Researcher: The target is a bacterial glutathione S-transferase-like protein: MIKLYQFQTCPFCIKVRNKLDEMELDYETIEVPKDKAKRTKIKELSGQIKVPVIEDSDGTVVNDSRKIIEYLEEKYS

The starting antibody Fv, numbered sequentially along each chain, is: VH: QVQLQQSGPELVKPGVSVKISCKASGYTFTYYDMYWVKQRPGQGLEWIGWIYPYDGDTKYNEKFKGKATLTADTSSSTASMQLSSLTSEDSAVYFCARDDEGELAYWGQGTSVTVSS VL: DIVLTQSPASLAVSLGQRATISCRASESVTTYSVTFLNWYQQKPGQPPKLLIYRASTLQSGIPARFSGSGSRTDFTLTINPVEADDVATYYCQQSLNYPYTFGSGTKLEIK

Predicted starting complex, target first:
């Protein structure tokens, strides 16, 4: 199960959600605070605080919506 | 309130380098990419690149690789751009701008660089 | 590179009338129902000022007489009614693919 760290109105998060839906991949959304100071989970996970971030079932972590889409296409298509 | 204060105008000779600074205040400097944009007189806008002060990551427009070098000093909340081997084509106004998810709502006042022989 | 072609390069509009500025992208800047196209206003000696983001969302503090529309490759900035304060150059900009690019600009004048 892919975990997508995101918030609903983030345009780059929307881009990744729509890619996941198009590829029919199962994923779970994890709410990230809009307040950047409170983004402790993705800071620990990815070493940075921008969204979106994915964590794949094998423990792979990818941030940056373009890199996420490239990763998904390479691994799952 | 968010402010980006750029360094003053530069008049320089061809072949030298110049460093333009952009001091951020009113927000957490490490939370946002800093973009750099070039505008030649009477011309449009060109994206040079961005730096992410949080981890120092950068992305450059290929046209400006080798010309521009972006750095950030988190202790002073200052982003800087060095322009090397200046020619008359580098005479322009250079802007820093804070990116928030693809949106540039806050800009520095611009720094004029004039390269004269 | 995504090329943004603005038209017209300049226009003169009477006060109180509508101005329409076009931006055409060489490839889609809309992907997965999200559009990465912004509009800026720039007056001489000033930095650009963000007007519209994501094609149609009005930036906070910008008057409602500015509006944006379009998707994929064809975009329009509309100023209605035009006021004297609107004399400026207008730029579209895409943030979908590197290198990020700006349109060539459209200069608005009052006739």
């Amino acid at each position: 199960m892919i975990k997508l760290y995101q918030f609903q109105t983030c345009p780059f998060c929307i881009k990744v959600r729509n890619k996941l839906d198009e590829m029919e991949l199962d994923y779970e959304t994890i709410e990230v605070p809009k307040d950047k100071a409170k983004r402790t989970k993705i800071k620990e996970l990815s070493g940075q605080i921008k969204v979106p971030v994915i964590e794949d079932s094998d423990g792979t972590v990818v941030n940056d919506s373009r890199k996420i889409i490239e990763y998904l296409e390479e691994k799952y298509s | 309130q968010v402010q980006l204060q750029q360094s003053g105008p530069e008049l320089v000779k061809p072949g030298v380098s110049v460093k333009i600074s952009c001091k951020a205040s009113g927000y957490t400097f490490t939370y946002y990419d800093m973009y750099w944009v070039k505008q030649r007189p009477g011309q449009g806008l060109e994206w040079i690149g961005w730096i992410y002060p949080y981890d120092g990551d950068t992305k450059y427009n290929e046209k400006f690789k080798g010309k521009a070098t972006l750095t950030a000093d988190t202790s002073s909340s200052t982003a800087s751009m060095q322009l090397s081997s200046l020619t008359s084509e580098d005479s322009a106004v250079y802007f820093c701008a804070r990116d928030d998810e693809g949106e540039l709502a806050y800009w520095g006042q611009g720094t004029s660089v004039t390269v004269s022989s | 590179d995504i090329v943004l072609t603005q038209s017209p390069a300049s226009l003169a509009v009477s006060l109180g009338q509508r101005a329409t500025i076009s931006c055409r992208a060489s490839e889609s800047v809309t992907t997965y129902s999200v559009t990465f196209l912004n509009w800026y206003q720039q007056k001489p000696g000033q930095p650009p000022k963000l007007l519209i983001y994501r094609a149609s969302t009005l930036q906070s503090g910008i008057p409602a007489r500015f509006s944006g529309s379009g998707s994929r490759t064809d975009f329009t900035l509309t100023i209605n009614p035009v006021e004297a304060d609107d004399v400026a150059t207008y730029y579209c900009q895409q943030s979908l693919n590197y290198p990020y690019t700006f349109g060539s600009g459209t200069k608005l004048e009052i006739k």

Modeller: All structures and binding changes here are computed predictions, not measurements.

Researcher: What is the verdict on heavy-chain Y31L?

Modeller: Detrimental, by prediction. This CDR-H1 tyrosine rests against the target's loop residues K36, A37 and I49. With leucine, no reliable bound arrangement emerges, so the broad ring may be needed to span them.

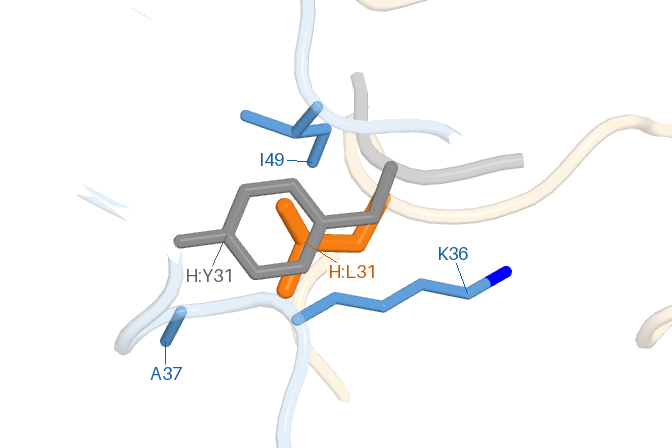
Heavy-chain Y31L beside target K36, A37 and I49, with the old side chain gray, the new one orange and target residues blue. These views use one predicted model apiece and draw its polar contacts as dashes; the description keeps to bonds found in a majority of the models.

Researcher: Is heavy-chain Y52R with light-chain L96A better, worse or a tie?

Modeller: A predicted tie, so neither is kept. In CDR-H2, tyrosine packing against target K50 gives way to a positive charge near that lysine. In CDR-L3, position 96 loses its backbone hydrogen bond to target R66. Both look unfavorable, so the contacts don't explain the tie.

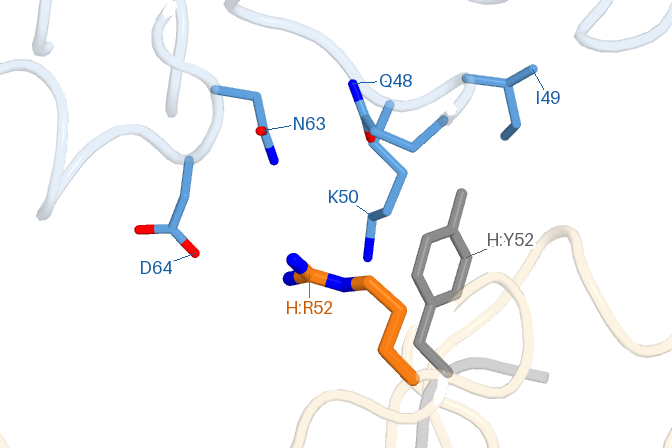
Heavy-chain Y52R near target Q48, I49 and K50.

Researcher: Does heavy-chain Y52W alone sacrifice binding strength?

Modeller: Yes, predicted strength falls. Tyrosine lies against target K50, whereas tryptophan leaves the binding pose uncertain. Its rigid double ring may fit this loop poorly.

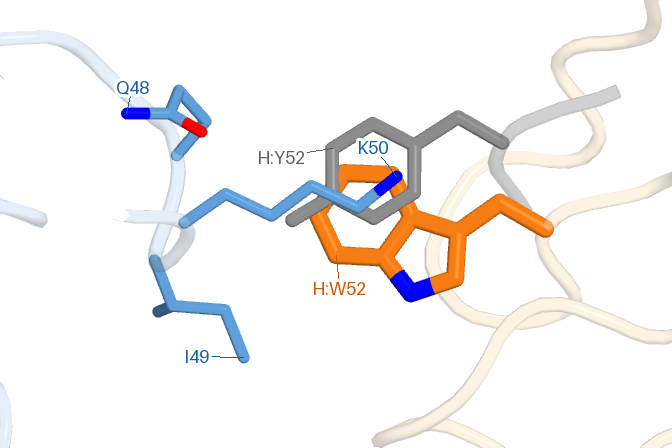
Heavy-chain Y52W with target Q48, I49 and K50.

Researcher: Tell me what heavy-chain Y32A does to affinity.

Modeller: It leaves predicted affinity about unchanged. Alanine gives up this CDR-H1 ring's contact with target K36, while heavy-chain D57 gains a salt bridge to target K67. The ring seems dispensable, but the parent sequence stands.

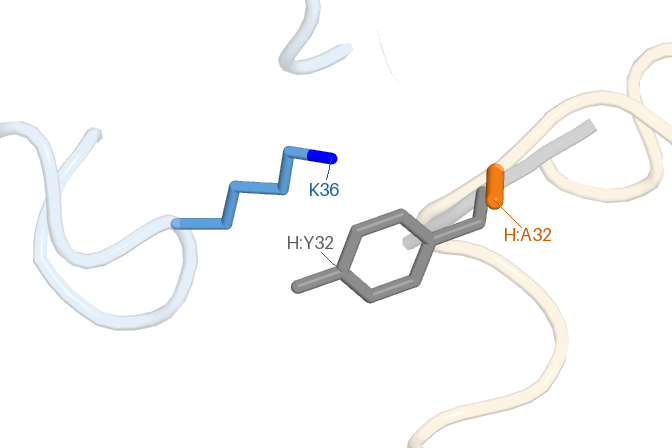
Heavy-chain Y32A beside target K36.

Researcher: Would light-chain Y32L with F36V leave binding unaffected?

Modeller: No, predicted binding rises, and this variant becomes the parent sequence. In CDR-L1, Y32 touches the target's helical N18, K19 and E22 and hydrogen-bonds to each, while leucine keeps only packing against N18. Valine at 36 meets target P11 in place of F12 and K15. Heavy-chain contacts shift too, so the Fv may settle differently, but neither substitution can be credited alone.

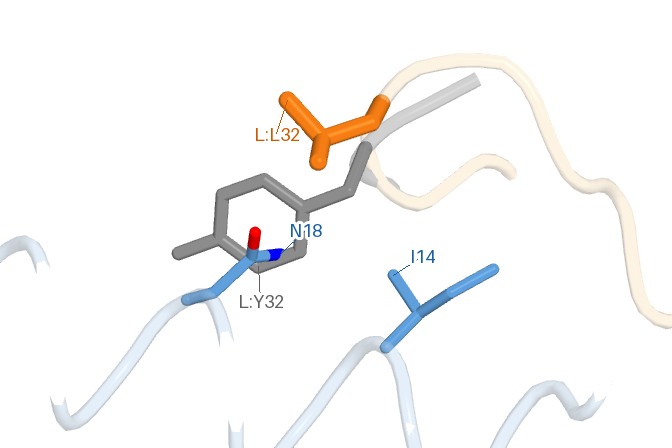
Light-chain Y32L near target I14 and N18, with the old binder laid onto the new pose.

Researcher: Suppose we introduce heavy-chain Y54L. What happens to binding?

Modeller: It stays put in the prediction, and tyrosine is retained. The CDR-H2 ring covers target G47 and Q48. Leucine still reaches Q48, which apparently suffices.

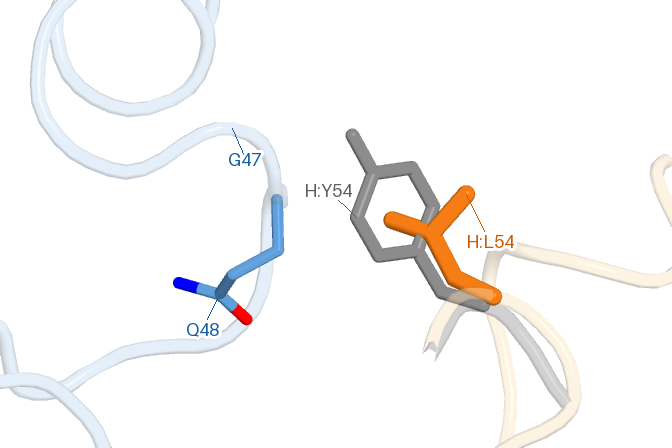
Heavy-chain Y54L beside target G47 and Q48.

Researcher: And the verdict on heavy-chain Y52W in this parent sequence?

Modeller: Strongly detrimental, by prediction. Tyrosine now hydrogen-bonds to target Q48 and nestles against both Q48 and K50. Tryptophan lacks that hydroxyl, adds bulk and again yields no dependable pose.

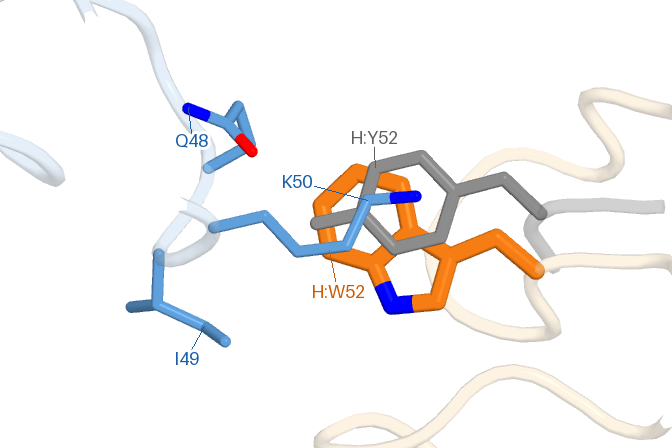
Heavy-chain Y52W near target Q48, I49 and K50.

Researcher: How would you tag heavy-chain Y31L in this background?

Modeller: Much worse for predicted binding. Tyrosine still spans target K36, A37 and I49, and leucine again leaves the complex unresolved. The light-chain substitutions don't seem to relieve that dependence.

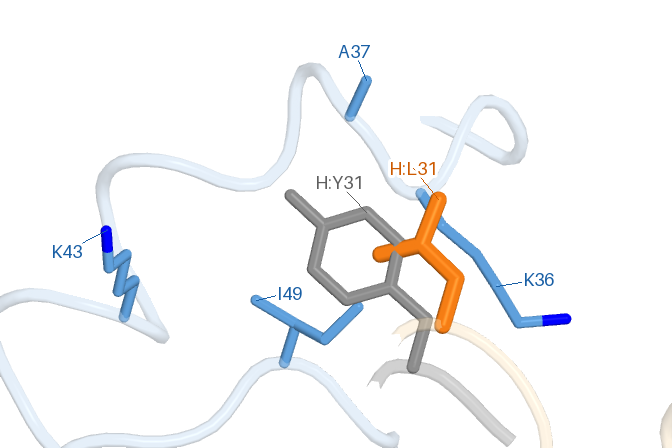
Heavy-chain Y31L with target K36, A37, K43 and I49.

Researcher: Does light-chain L96D sacrifice binding strength?

Modeller: No, predicted strength improves, and it joins the parent sequence. Leucine here lies against target K15 and hydrogen-bonds to it through the backbone. Aspartate forms a salt bridge with that lysine, a plausible source of the gain. Heavy-chain E101, in CDR-H3, also picks up target P11 and F12.

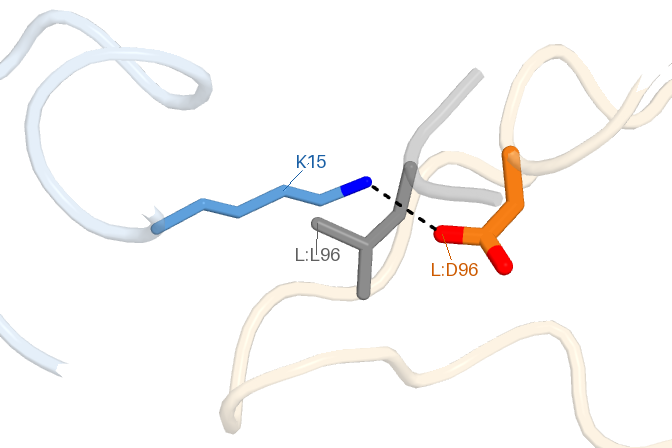
Light-chain L96D beside target K15.

Researcher: What does heavy-chain Y31I do to affinity?

Modeller: It lowers predicted affinity sharply. Isoleucine touches target K36 and I49 and adds a backbone hydrogen bond to K36, but it misses A37, and neighboring heavy-chain Y32 loses K36. As with leucine, a branched side chain seems a poor substitute for the flat ring.

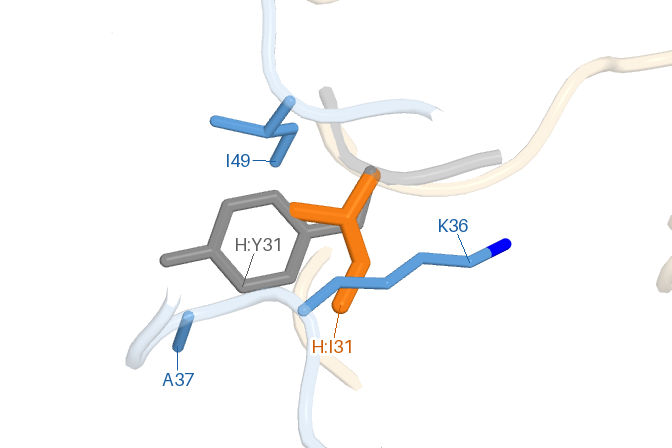
Heavy-chain Y31I beside target K36, A37 and I49.

Researcher: Is it true that light-chain D96Q would leave binding unaffected?

Modeller: No, binding is expected to drop. The salt bridge to target K15 disappears, and neutral glutamine only grazes the lysine. That suggests charge matters here, beyond polarity alone.

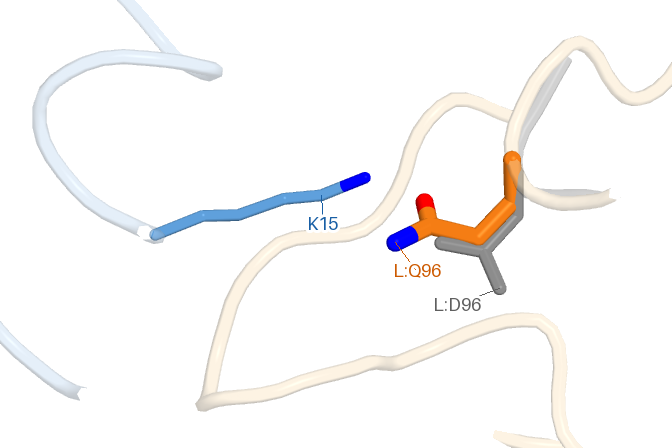
Light-chain D96Q near target K15.

Researcher: If we introduce light-chain V36F, what happens to binding?

Modeller: Predicted binding increases, so the original phenylalanine returns to the parent sequence. Valine only brushes target K15, whereas the ring covers the nonpolar P11 and F12, and light-chain L32 gains contact with target N18. The added packing seems to outweigh losing the salt bridge from light-chain D96 to target K15. It also hints that Y32L drove the earlier paired gain.

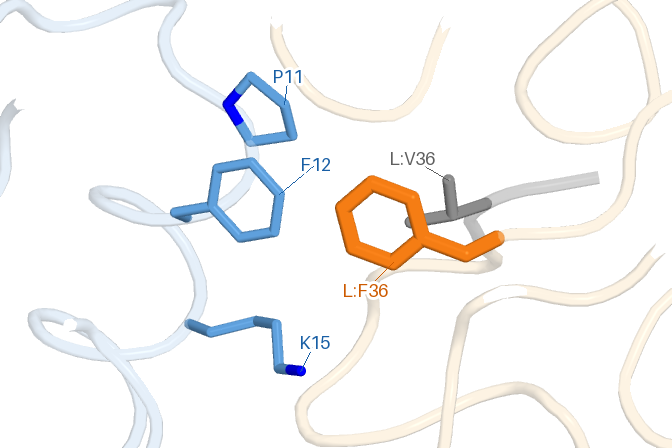
Light-chain V36F with target P11, F12 and K15.

Researcher: Your verdict on light-chain Y98W?

Modeller: Heavily detrimental in the prediction. This CDR-L3 tyrosine lies against the target's helical R66, which tryptophan scarcely reaches, perhaps because the larger ring cannot sit the same way. The salt bridge from light-chain D96 to target K15 returns without rescuing the variant.

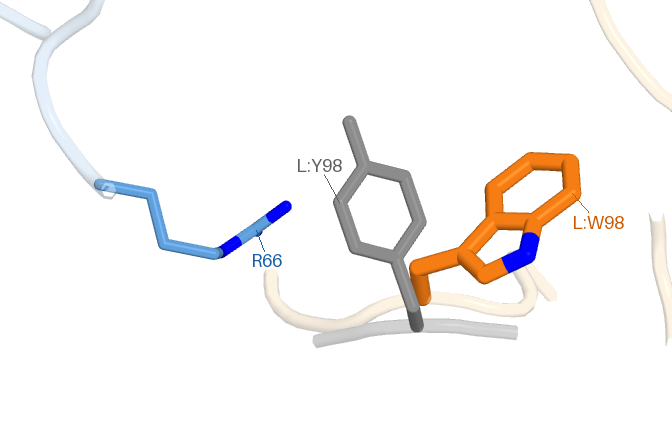
Light-chain Y98W beside target R66.

Researcher: Better, worse or a tie for light-chain T31I with L32T?

Modeller: Far worse, as modelled. Isoleucine at 31 keeps threonine's contact with target K15 and adds N18. At 32, leucine's packing across target K15, N18 and K19 shrinks to hydrogen bonding with N18, and light-chain D96 shifts from target R66 to K15. Lost coverage of the helix is a plausible cause, though the two substitutions can't be separated.

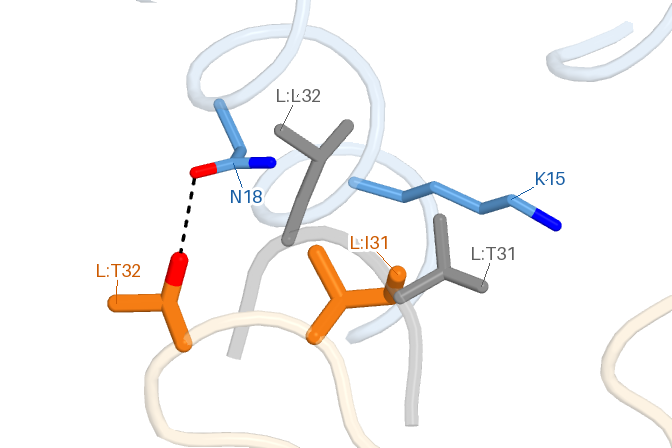
Light-chain T31I and L32T near target K15 and N18, with the old binder laid onto the new pose.

Researcher: Does heavy-chain D55N cost binding strength?

Modeller: No, predicted strength improves, and the parent sequence takes it up. This CDR-H2 position loses a negative charge, but both side chains only skim target Q48, so the contacts don't explain the gain.

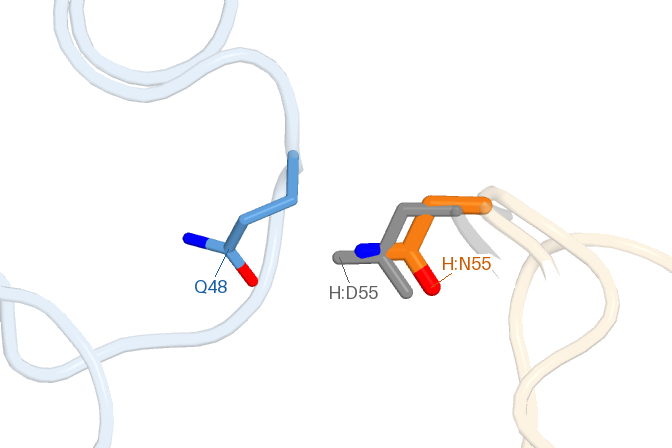
Heavy-chain D55N near target Q48.

Researcher: Tell me what light-chain Y100R does to affinity.

Modeller: It lowers predicted affinity. The CDR-L3 tyrosine hydrogen-bonds to target R66, while arginine finds no stable partner, possibly because the two positive charges repel. A new hydrogen bond from light-chain N97 to R66 doesn't make up the loss.

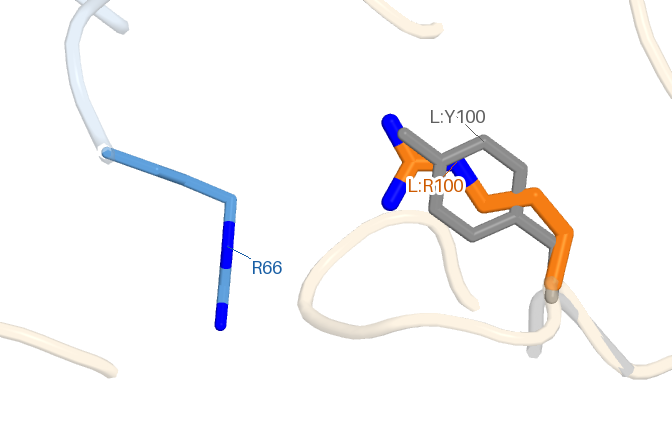
Light-chain Y100R beside target R66.

Researcher: Which design is best overall?

Modeller: The one carrying light-chain Y32L and L96D with heavy-chain D55N. It has a confidently modelled interface and is predicted to bind far better than the start: VH: QVQLQQSGPELVKPGVSVKISCKASGYTFTYYDMYWVKQRPGQGLEWIGWIYPYNGDTKYNEKFKGKATLTADTSSSTASMQLSSLTSEDSAVYFCARDDEGELAYWGQGTSVTVSS VL: DIVLTQSPASLAVSLGQRATISCRASESVTTLSVTFLNWYQQKPGQPPKLLIYRASTLQSGIPARFSGSGSRTDFTLTINPVEADDVATYYCQQSDNYPYTFGSGTKLEIK

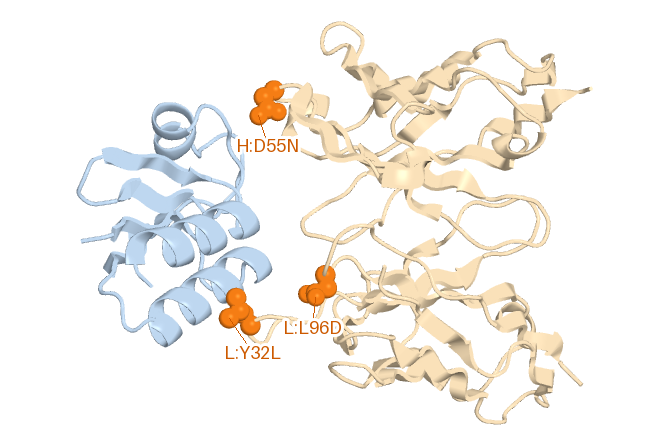
The final complex, with the target pale blue, the binder pale orange and side chains that differ from the start as orange spheres.

Researcher: What does this target want from a binder?

Modeller: Against the target's loops, the predictions favor tyrosine at heavy-chain 31, spanning K36, A37 and I49, and at heavy-chain 52, against K50. Heavy-chain D33 forms a salt bridge with that lysine, though it is never varied. Heavy-chain 32 and 54 tolerate smaller side chains, and asparagine is preferred to aspartate at 55.

Against the helices, they favor phenylalanine at light-chain 36 over target P11 and F12, and tyrosines at light-chain 98 and 100 around target R66. Leucine at light-chain 32 appears to suit target K15, N18 and K19, though the evidence comes from paired substitutions. Aspartate is preferred at light-chain 96, between the positively charged K15 and R66, even though its final contact is a backbone hydrogen bond to R66.

The predictions argue against leucine or isoleucine at heavy-chain 31, tryptophan at heavy-chain 52 or light-chain 98, glutamine at light-chain 96, arginine at light-chain 100, and light-chain T31I combined with L32T.